Interviewer: How does a small helical binder grip a surface where exposed aromatic rings lie among acidic and amide side chains? It has to cover the rings while giving polar groups partners in place of water. That is the problem at this site on chemical-damaging agent resistance protein C, from Alphaproteobacteria.

The target sequence: MGRRSKAIMTDILDTRFEGREMKINQNNVYLGDDINLIAKEPALKQISVAVGWDSKAFGGMDVDVDISLFLLDRDDMTRENQDFVFYNNMEAYNGAVKHEGDNRTGAGDGDDETMLFDLHGIPFDVTRIVFVYSIYRGKERDQNLGLVKNSYIRLKNAETDHEIVRFNLDEHFKDTEETAAIVGSINREGPKWHFTPRIEKFTGGLAEIATNFGCTIIRQ

The starting minibinder: HFSPKGREYLEKAVSFIRRAMEERGPEADGALIVFLLTMLRQAGFSAEEAEEIVEEAIQIARQ

The two are predicted to dock like this:
């Protein structure tokens, strides 16, 4: 087998994979999926959670989309105040969890906001992290998640910038009157973390979600 | 007339509210209120004390 024969075979294989819609490279996930993040990224230490939406679809309306998270124990309750990370509490556990805010200055590939997780810095008693899209003061402003177009949540390996999973939200937010929704979670399963796409909508907004996770309740 | 611990947490609550007002406008957000009440309950204040501290903090922050 000569040098030309090997080069032609390589080109054919490359063309076959490059010229197709490459489902094996597609990171899209859907409701009902459960993705072992460690299996997809064996050396995963830091996760970048990124969200994005089309702000031009607001038509000049002043719409403030926020991403928040809750760090939950095995009873699906916050353990302490720092477990609610949002616009007014941007960091937990000595920076192991950070809300990095607006990252649109060219580094985030069009992502509007990012959050960074150092998996080893998260307390063992935290078994689930839940991600929330919300509209800041949406009820008072008569705004809802139905205004948010071309939206997504994705998880990347923060060290390599490789996308691990992507959950597109546009079809789920269509005609949504609620002002906040849980859109996914990462969950401990033994030594591993799994991503689960989720859609749960809340008429009472982010405050209702925070209340439900025990942010106002002393544990019994 | 709050306890020393109550005054400490009142100052913290005022700081959170003022920071939110500087960035997001003069109206308190429901999620921030839930966060502040949670902070106070976890610090050991009763529900009534926590509500009183948050109400006073809002009043002070608006001055």
């Amino acid at each position: 087998m000569g040098r030309r024969s090997k080069a032609i075979m390589t080109d054919i294989l490359d063309t076959r994979f490059e010229g197709r819609e490459m489902k094996i490279n597609q990171n899209n996930v859907y409701l009902g999926d459960d993705i072992n993040l460690i299996a997809k990224e064996p050396a995963l230490k830091q996760i970048s959670v990124a969200v994005g939406w089309d702000s031009k679809a607001f038509g000049g309306m002043d719409v403030d989309v926020d991403i928040s998270l809750f760090l939950l124990d095995r009873d699906d309750m916050t353990r302490e105040n720092q477990d609610f990370v949002f616009y007014n509490n941007m960091e937990a556990y000595n920076g192991a969890v950070k809300h990095e805010g607006d990252n649109r200055t060219g580094a985030g590939d069009g992502d509007d906001e990012t959050m960074l997780f150092d998996l080893h810095g998260i307390p063992f008693d935290v078994t689930r992290i839940v991600f929330v899209y919300s509209i800041y003061r949406g009820k008072e402003r008569d705004q809802n998640l139905g205004l948010v177009k071309n939206s997504y949540i994705r998880l990347k390996n923060a060290e390599t910038d490789h996308e691990i999973v992507r959950f597109n939200l546009d079809e789920h937010f269509k005609d949504t009157e609620e002002t906040a929704a849980i859109v996914g979670s990462i969950n401990r399963e033994g030594p591993k973390w799994h991503f689960t796409p989720r859609i749960e909508k809340f008429t009472g907004g982010l405050a209702e979600i925070a209340t439900n996770f025990g942010c106002t309740i002393i544990r019994q | 007339h709050f306890s020393p611990k109550g005054r400490e947490y009142l100052e913290k609550a005022v700081s959170f509210i003022r920071r939110a007002m500087e960035e997001r406008g003069p109206e308190a957000d429901g999620a921030l209120i839930v966060f502040l009440l949670t902070m106070l309950r976890q610090a050991g204040f009763s529900a009534e004390e926590a509500e009183e501290i948050v109400e006073e903090a809002i009043q002070i922050a608006r001055q």

Designer: The binder has 63 residues, and every higher number we mention belongs to the target. Its first two helices and their connecting loop face the site. All structures and outcomes here are computed, so experiments might tell a different story.

Interviewer: On the binder, F16 makes a backbone hydrogen bond to target N88, A20 grazes Y87 and N88, and V34 rests against A207 and A210. Would a variant with F16W, A20G and V34M be preferred over the start?

Designer: No, the start is predicted to bind far better. The variant has no reliable pose. Larger side chains may crowd the interface, and glycine may loosen helix 1, but I can't separate those effects.

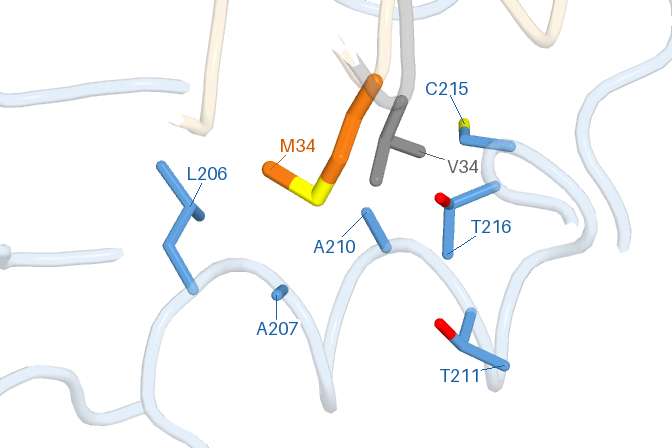
V34M near target L206, A207, A210 and T211, with the old side chain gray, the new one orange and target residues blue. Throughout, dashed lines are the polar contacts of just the one model drawn; a bond that most other predictions lack is treated as absent in the text.

Interviewer: Binder R24, in helix 1, pairs with target D66 and lies against Y87 and Y136, while loop residue A28 brushes R137. True or false: R24K with A28L would favor binding.

Designer: True, by prediction, and this becomes the incumbent, the design that subsequent mutations build on. K24 forms salt bridges to both D64 and D66, and L28 makes a backbone hydrogen bond to R137. Binder E27 gains one to Y136, though R19 loses its bond to N88. Fuller pairing with the acidic patch and a better seated loop may both contribute.

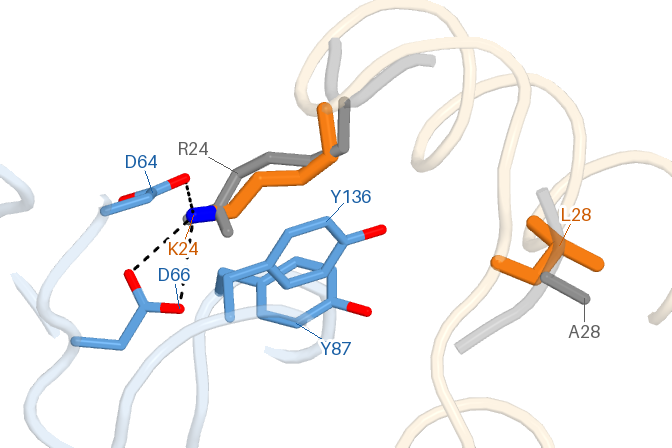
R24K and A28L with target D64, D66, Y87 and Y136.

Interviewer: Binder F16 bonds to target N88 through its backbone. In helix 2, F35 nestles among N81, F84, F86 and N89, and L37 touches I218. Do F16S, F35Y and L37E enhance affinity?

Designer: Yes, predicted affinity is enhanced, and all three carry forward. S16 keeps the backbone bond, Y35 keeps the ring packing while adding a hydrogen bond to N81, and E37 has no persistent contact. The added bond might help, but no mutation earns the credit alone.

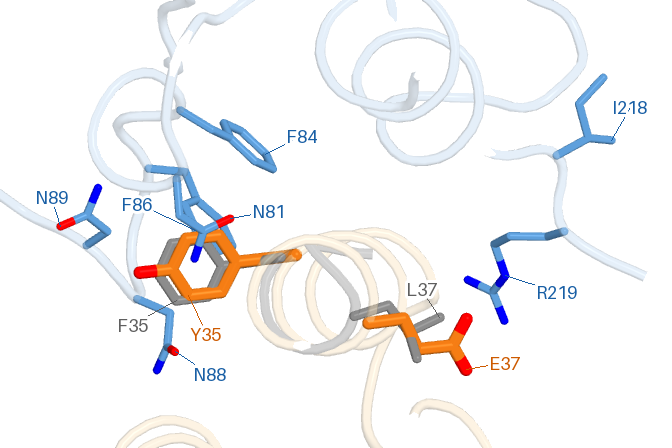
F35Y and L37E with target N81, F84, F86, N89 and I218.

Interviewer: Binder Y35 now holds that spot, I33 has no stable target contact, and R41 grazes I217. Would ordering I33H, Y35N and R41M give me a better binder?

Designer: No, a far worse one is predicted, with no dependable pose. Losing the ring against target F84 and F86 is a plausible cause, though the other mutations may contribute.

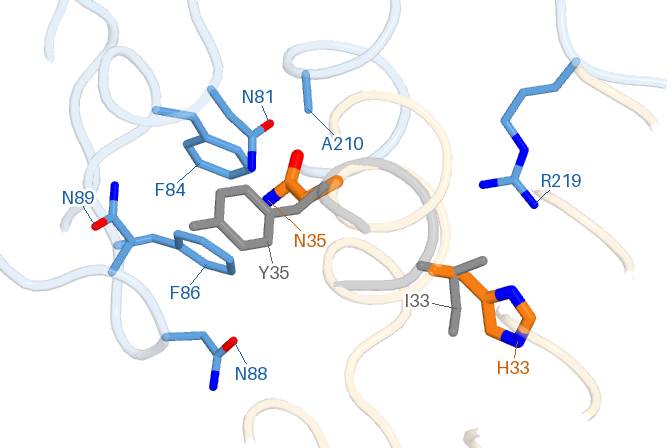
Y35N and I33H laid onto the earlier design's pose, with target N81, F84, F86 and A210.

Interviewer: Binder K24 pairs with target D64 and D66, E27 contacts Y136 and R137, and R41 just reaches I217. Do K24L, E27D and R41F do anything to binding?

Designer: Yes, they greatly weaken it in the prediction, and no convincing complex emerges. Leucine cannot form salt bridges, so I suspect the unpartnered aspartates.

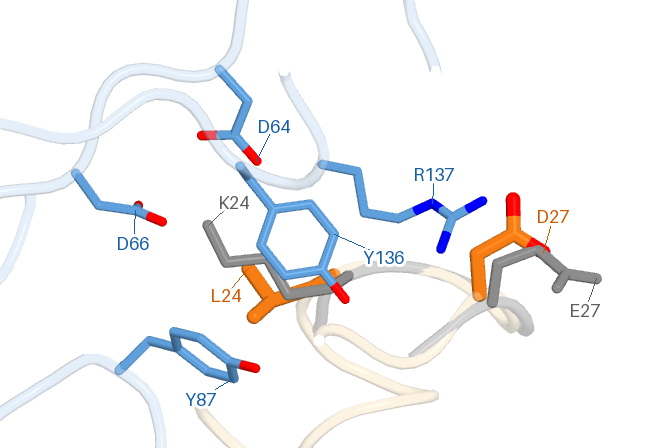
K24L and E27D laid onto the earlier design's pose, with target D64, D66, Y136 and R137.

Interviewer: Binder L32, in helix 2, leans on target N88, and E37 has no regular partner. True or false: with L32M and E37D, the variant no longer binds as well as the incumbent.

Designer: True, it is expected to bind far less well. Yet M32 touches F86 as well as N88, D37 remains unengaged, and binder V34 gains contact with A207. The contacts don't explain this loss.

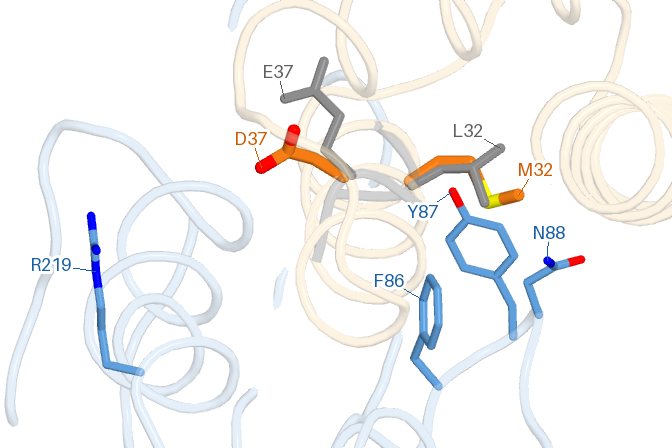
L32M and E37D with target F86, Y87, N88 and R219.

Interviewer: Binder S16 has its backbone bond to target N88, Y35 bonds to N81, and Q59, in helix 3, makes no lasting contact. Would a variant with S16R, Y35F and Q59R be preferred?

Designer: Yes, it is predicted to bind better and becomes the incumbent. R16 keeps the backbone bond and adds hydrogen bonds to N88's backbone and side chain. F35 keeps its packing without the N81 bond, and R59 stays unengaged. Binder T38 gains contact with C215, while M39 eases off N81. Arginine's reach toward N88 is the likeliest benefit, though it isn't isolated, and the tyrosine hydroxyl appears dispensable.

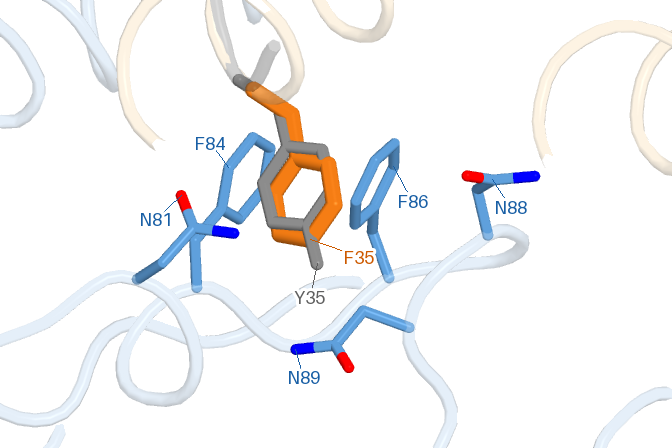
Y35F with target N81, F84, F86, N88 and N89.

Interviewer: Binder K24 bridges the target aspartates, L32 lies against N88, and M39 skims N81. True or false: K24M, L32T and M39Q would favor binding.

Designer: False; modelled binding is much poorer. M24 still touches Y87 and Y136, but the salt bridges vanish. T32 hydrogen-bonds to N88 and Q39 settles against N81, while binder R16 and R19 lose bonds to N88. The new contacts apparently cannot repay those losses.

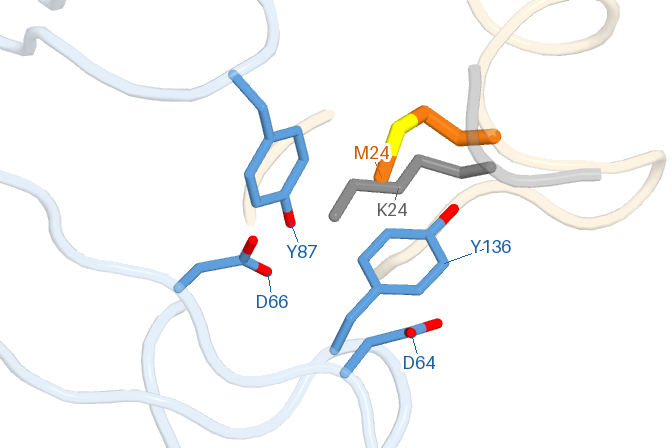
K24M with target D64, D66, Y87 and Y136.

Interviewer: Binder K24 also lies along target Y87 and Y136, L32 meets N88, and R41 now rests on I218. Do K24W, L32M and R41W enhance affinity?

Designer: No, computed affinity is sharply diminished. W24 retains the tyrosine contacts without the salt bridges, M32 stays on N88, and W41 shifts to T216. Binder L28 also loses its bond to R137. This suggests that packing at 24 cannot replace charge, although L32M appears in an earlier loss too.

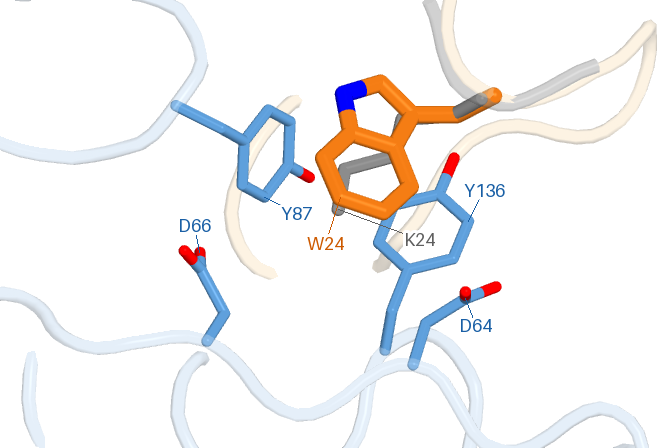
K24W with target D64, D66, Y87 and Y136.

Interviewer: Binder E27 contacts target Y136 and R137, L32 touches N88, and Q42, in helix 2, lies against E80 and bonds to N81's backbone. Would ordering E27D, L32F and Q42R give me a better binder?

Designer: No, a roughly equivalent one is predicted, so the incumbent stays. D27 adds a salt bridge to R137, F32 reaches F86, and R42 hydrogen-bonds with T78, E80 and N81. Losses elsewhere, including binder R19's bond to N88 and D29's packing against Y87, may offset those gains.

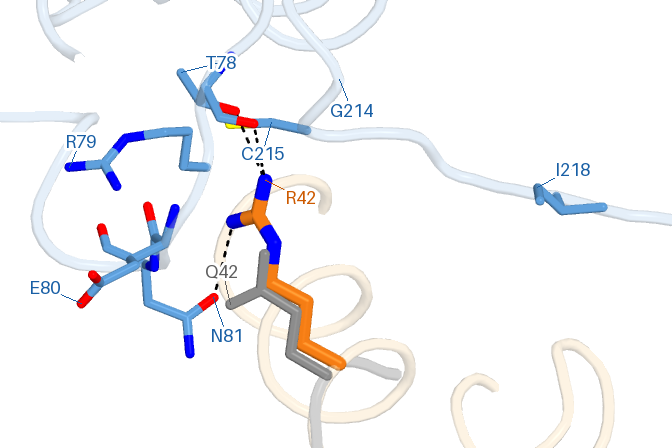
Q42R with target T78, R79, E80 and N81.

Interviewer: In the binder loop, D29 hydrogen-bonds to target Y87 and sits against it and Y136. Q42 still holds E80 and N81. Do D29F and Q42Y affect binding at all?

Designer: Yes, predicted binding is much weaker, with no trustworthy pose to inspect. Both mutations put bulky rings where smaller polar groups make hydrogen bonds, so either could spoil the fit.

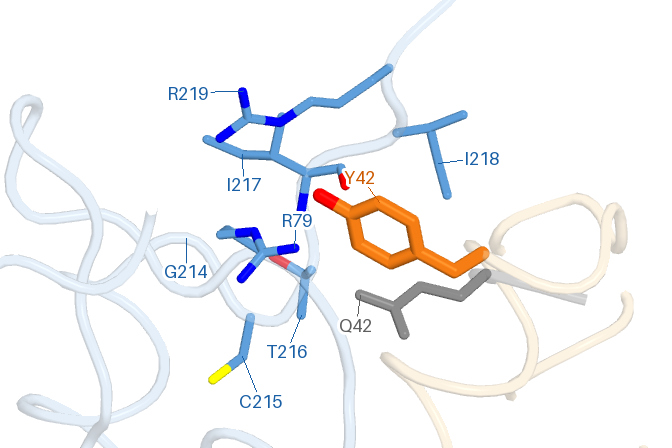
Q42Y laid onto the earlier design's pose, with target R79, C215, T216 and I218.

Interviewer: Binder E23, in helix 1, only brushes target Y87, while E27 bonds through its backbone to Y136 and touches R137. True or false: with E23I and E27D, binding falls below the incumbent's.

Designer: False; it is predicted to be about the same, and the incumbent stays. I23 hardly reaches Y87, and D27 preserves the loop contacts, here without a salt bridge. A backbone bond probably tolerates the shorter side chain.

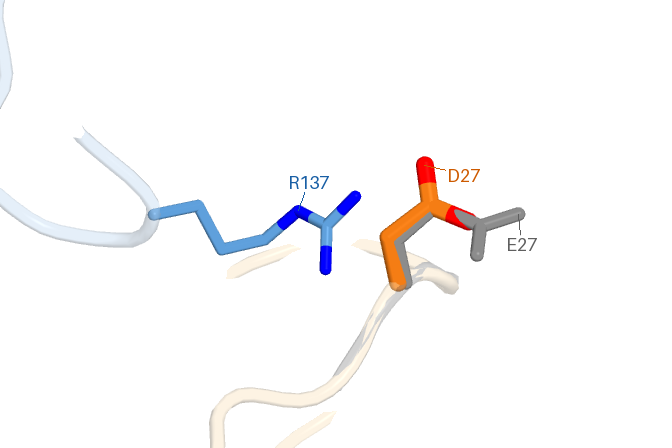
E27D with target R137.

Interviewer: Binder A20 grazes target Y87 and N88, A31 in helix 2 tucks against F84 and L206, and F35 covers F84 and F86. Would a variant with A20S, A31V and F35H be preferred?

Designer: No, the incumbent is predicted to bind far better, and the variant's placement is uncertain. Valine may be too large for alanine's space, or histidine too polar for the target's phenylalanines.

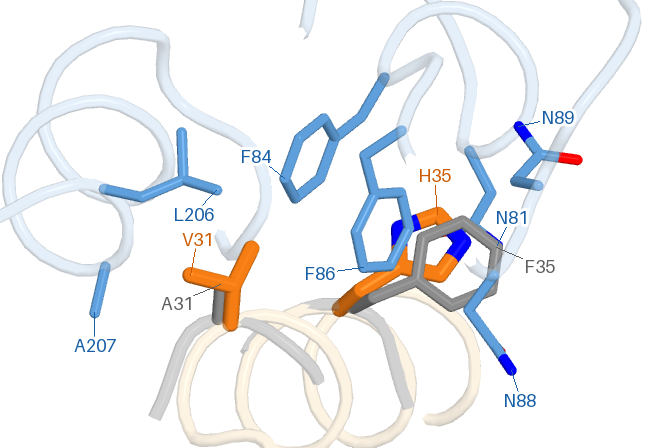
F35H and A31V laid onto the earlier design's pose, with target F84, F86 and L206.

Interviewer: Binder R19, in helix 1, bonds to target N88's backbone, F35 occupies the aromatic patch, and T38, a turn along helix 2, touches C215. True or false: R19K, F35Y and T38Y would favor binding.

Designer: False; computed binding is essentially unchanged, so none is kept. Y35 bonds to N81, and Y38 bonds to T78 while touching E80, N81 and C215. K19 loses its hold on the target. The changes may cancel, or each may matter little.

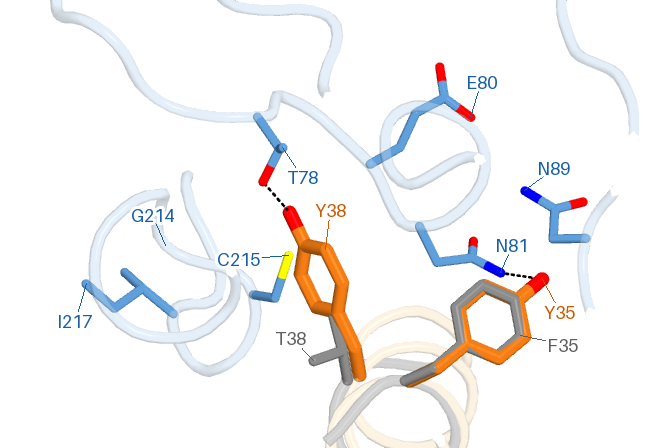
F35Y and T38Y with target T78, E80, N81 and C215.

Interviewer: Binder K24 pairs with target D64 and D66, and L28's backbone bonds to R137. Does K24M with L28F enhance affinity?

Designer: No, predicted affinity drops steeply, and no pose is credible. F28 may contribute, but every variant with an uncharged residue at 24 fares badly, which points to the salt bridges.

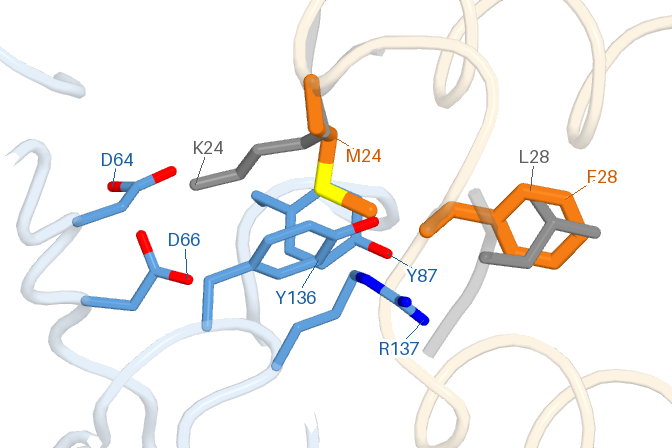
K24M and L28F laid onto the earlier design's pose, with target D64, D66 and R137.

Interviewer: Binder R19 bonds to target N88, L28 bonds to R137, and F35 lies on F84 and F86. Would ordering R19Q, L28Y and F35H give me a better binder?

Designer: No, the expected result is far worse, without a well-defined complex. Histidine at 35 and a ring at 28 each recur from other poor variants, so either could be responsible.

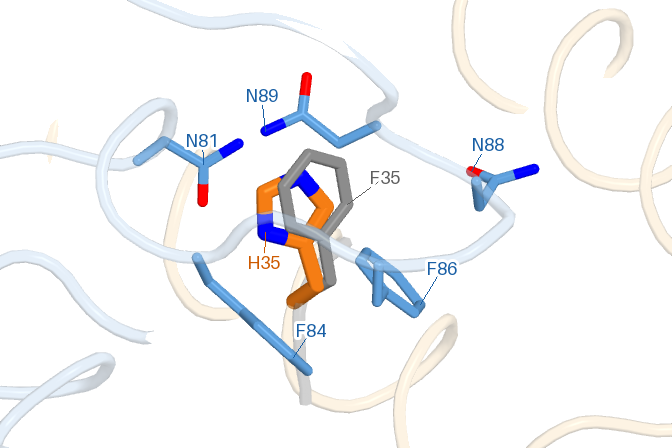
F35H laid onto the earlier design's pose, with target N81, F84, F86 and N89.

Interviewer: In binder helix 1, A13 has no consistent target contact, R19 bonds to N88, and E23 skims Y87. Do A13V, R19K and E23L do anything to binding?

Designer: Not really; the prediction is neutral, and the incumbent stays. V13 remains unengaged, K19 gives up the N88 bond, and L23 settles onto Y87. With R19K again in a neutral variant, that bond looks expendable.

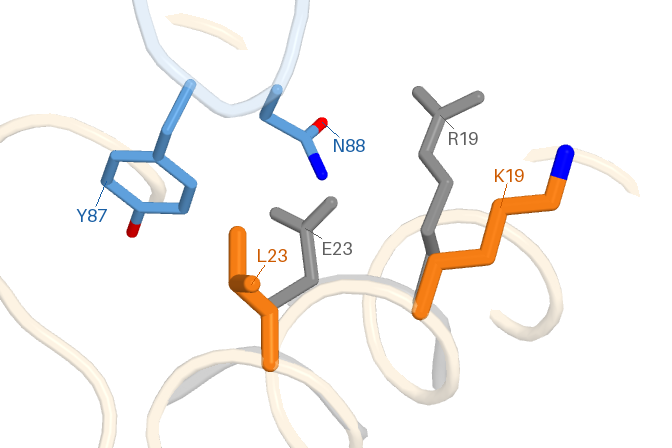
E23L and R19K with target Y87 and N88.

Interviewer: Which design comes out best overall?

Designer: The one carrying F16R, R24K, A28L, L37E and Q59R, with position 35 back at phenylalanine. It is predicted to bind far better than the start, and its modelled interface is confident.

Its sequence: HFSPKGREYLEKAVSRIRRAMEEKGPELDGALIVFLETMLRQAGFSAEEAEEIVEEAIRIARQ

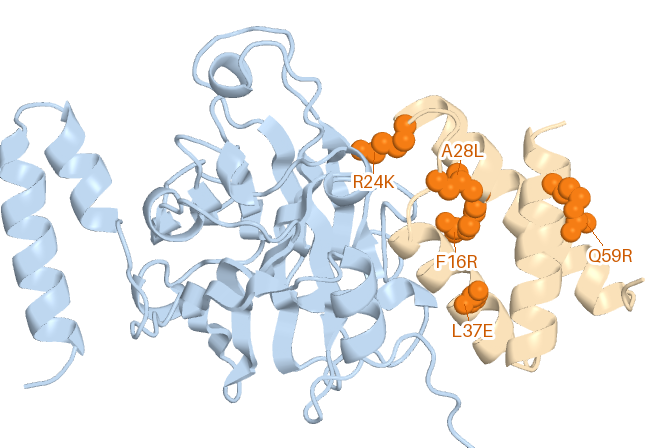
The final complex, with the target pale blue, the binder pale orange and side chains that differ from the start as orange spheres.

Interviewer: What does this target want from a binder?

Designer: The predictions favor a positive charge at binder position 24, where lysine reaches target D64 and D66, and phenylalanine or tyrosine at 35, against F84 and F86. They also favor arginine at 16 for hydrogen bonding to N88, and a loop whose backbone at 27 and 28 meets Y136 and R137. The best design keeps polar D29 on Y87, small A31 against F84 and L206, L32 on N88, and Q42 bonded to N81. Binder positions 19, 23, 27 and 38 seem more forgiving, though extra contacts alone don't ensure a gain.

The predictions disfavor variants with an uncharged residue at 24, histidine or asparagine at 35, rings at 28 or 29, or methionine at 32. Because mutations always come in groups, these are inferences, best supported for the charge at 24 and the hydrophobic ring at 35.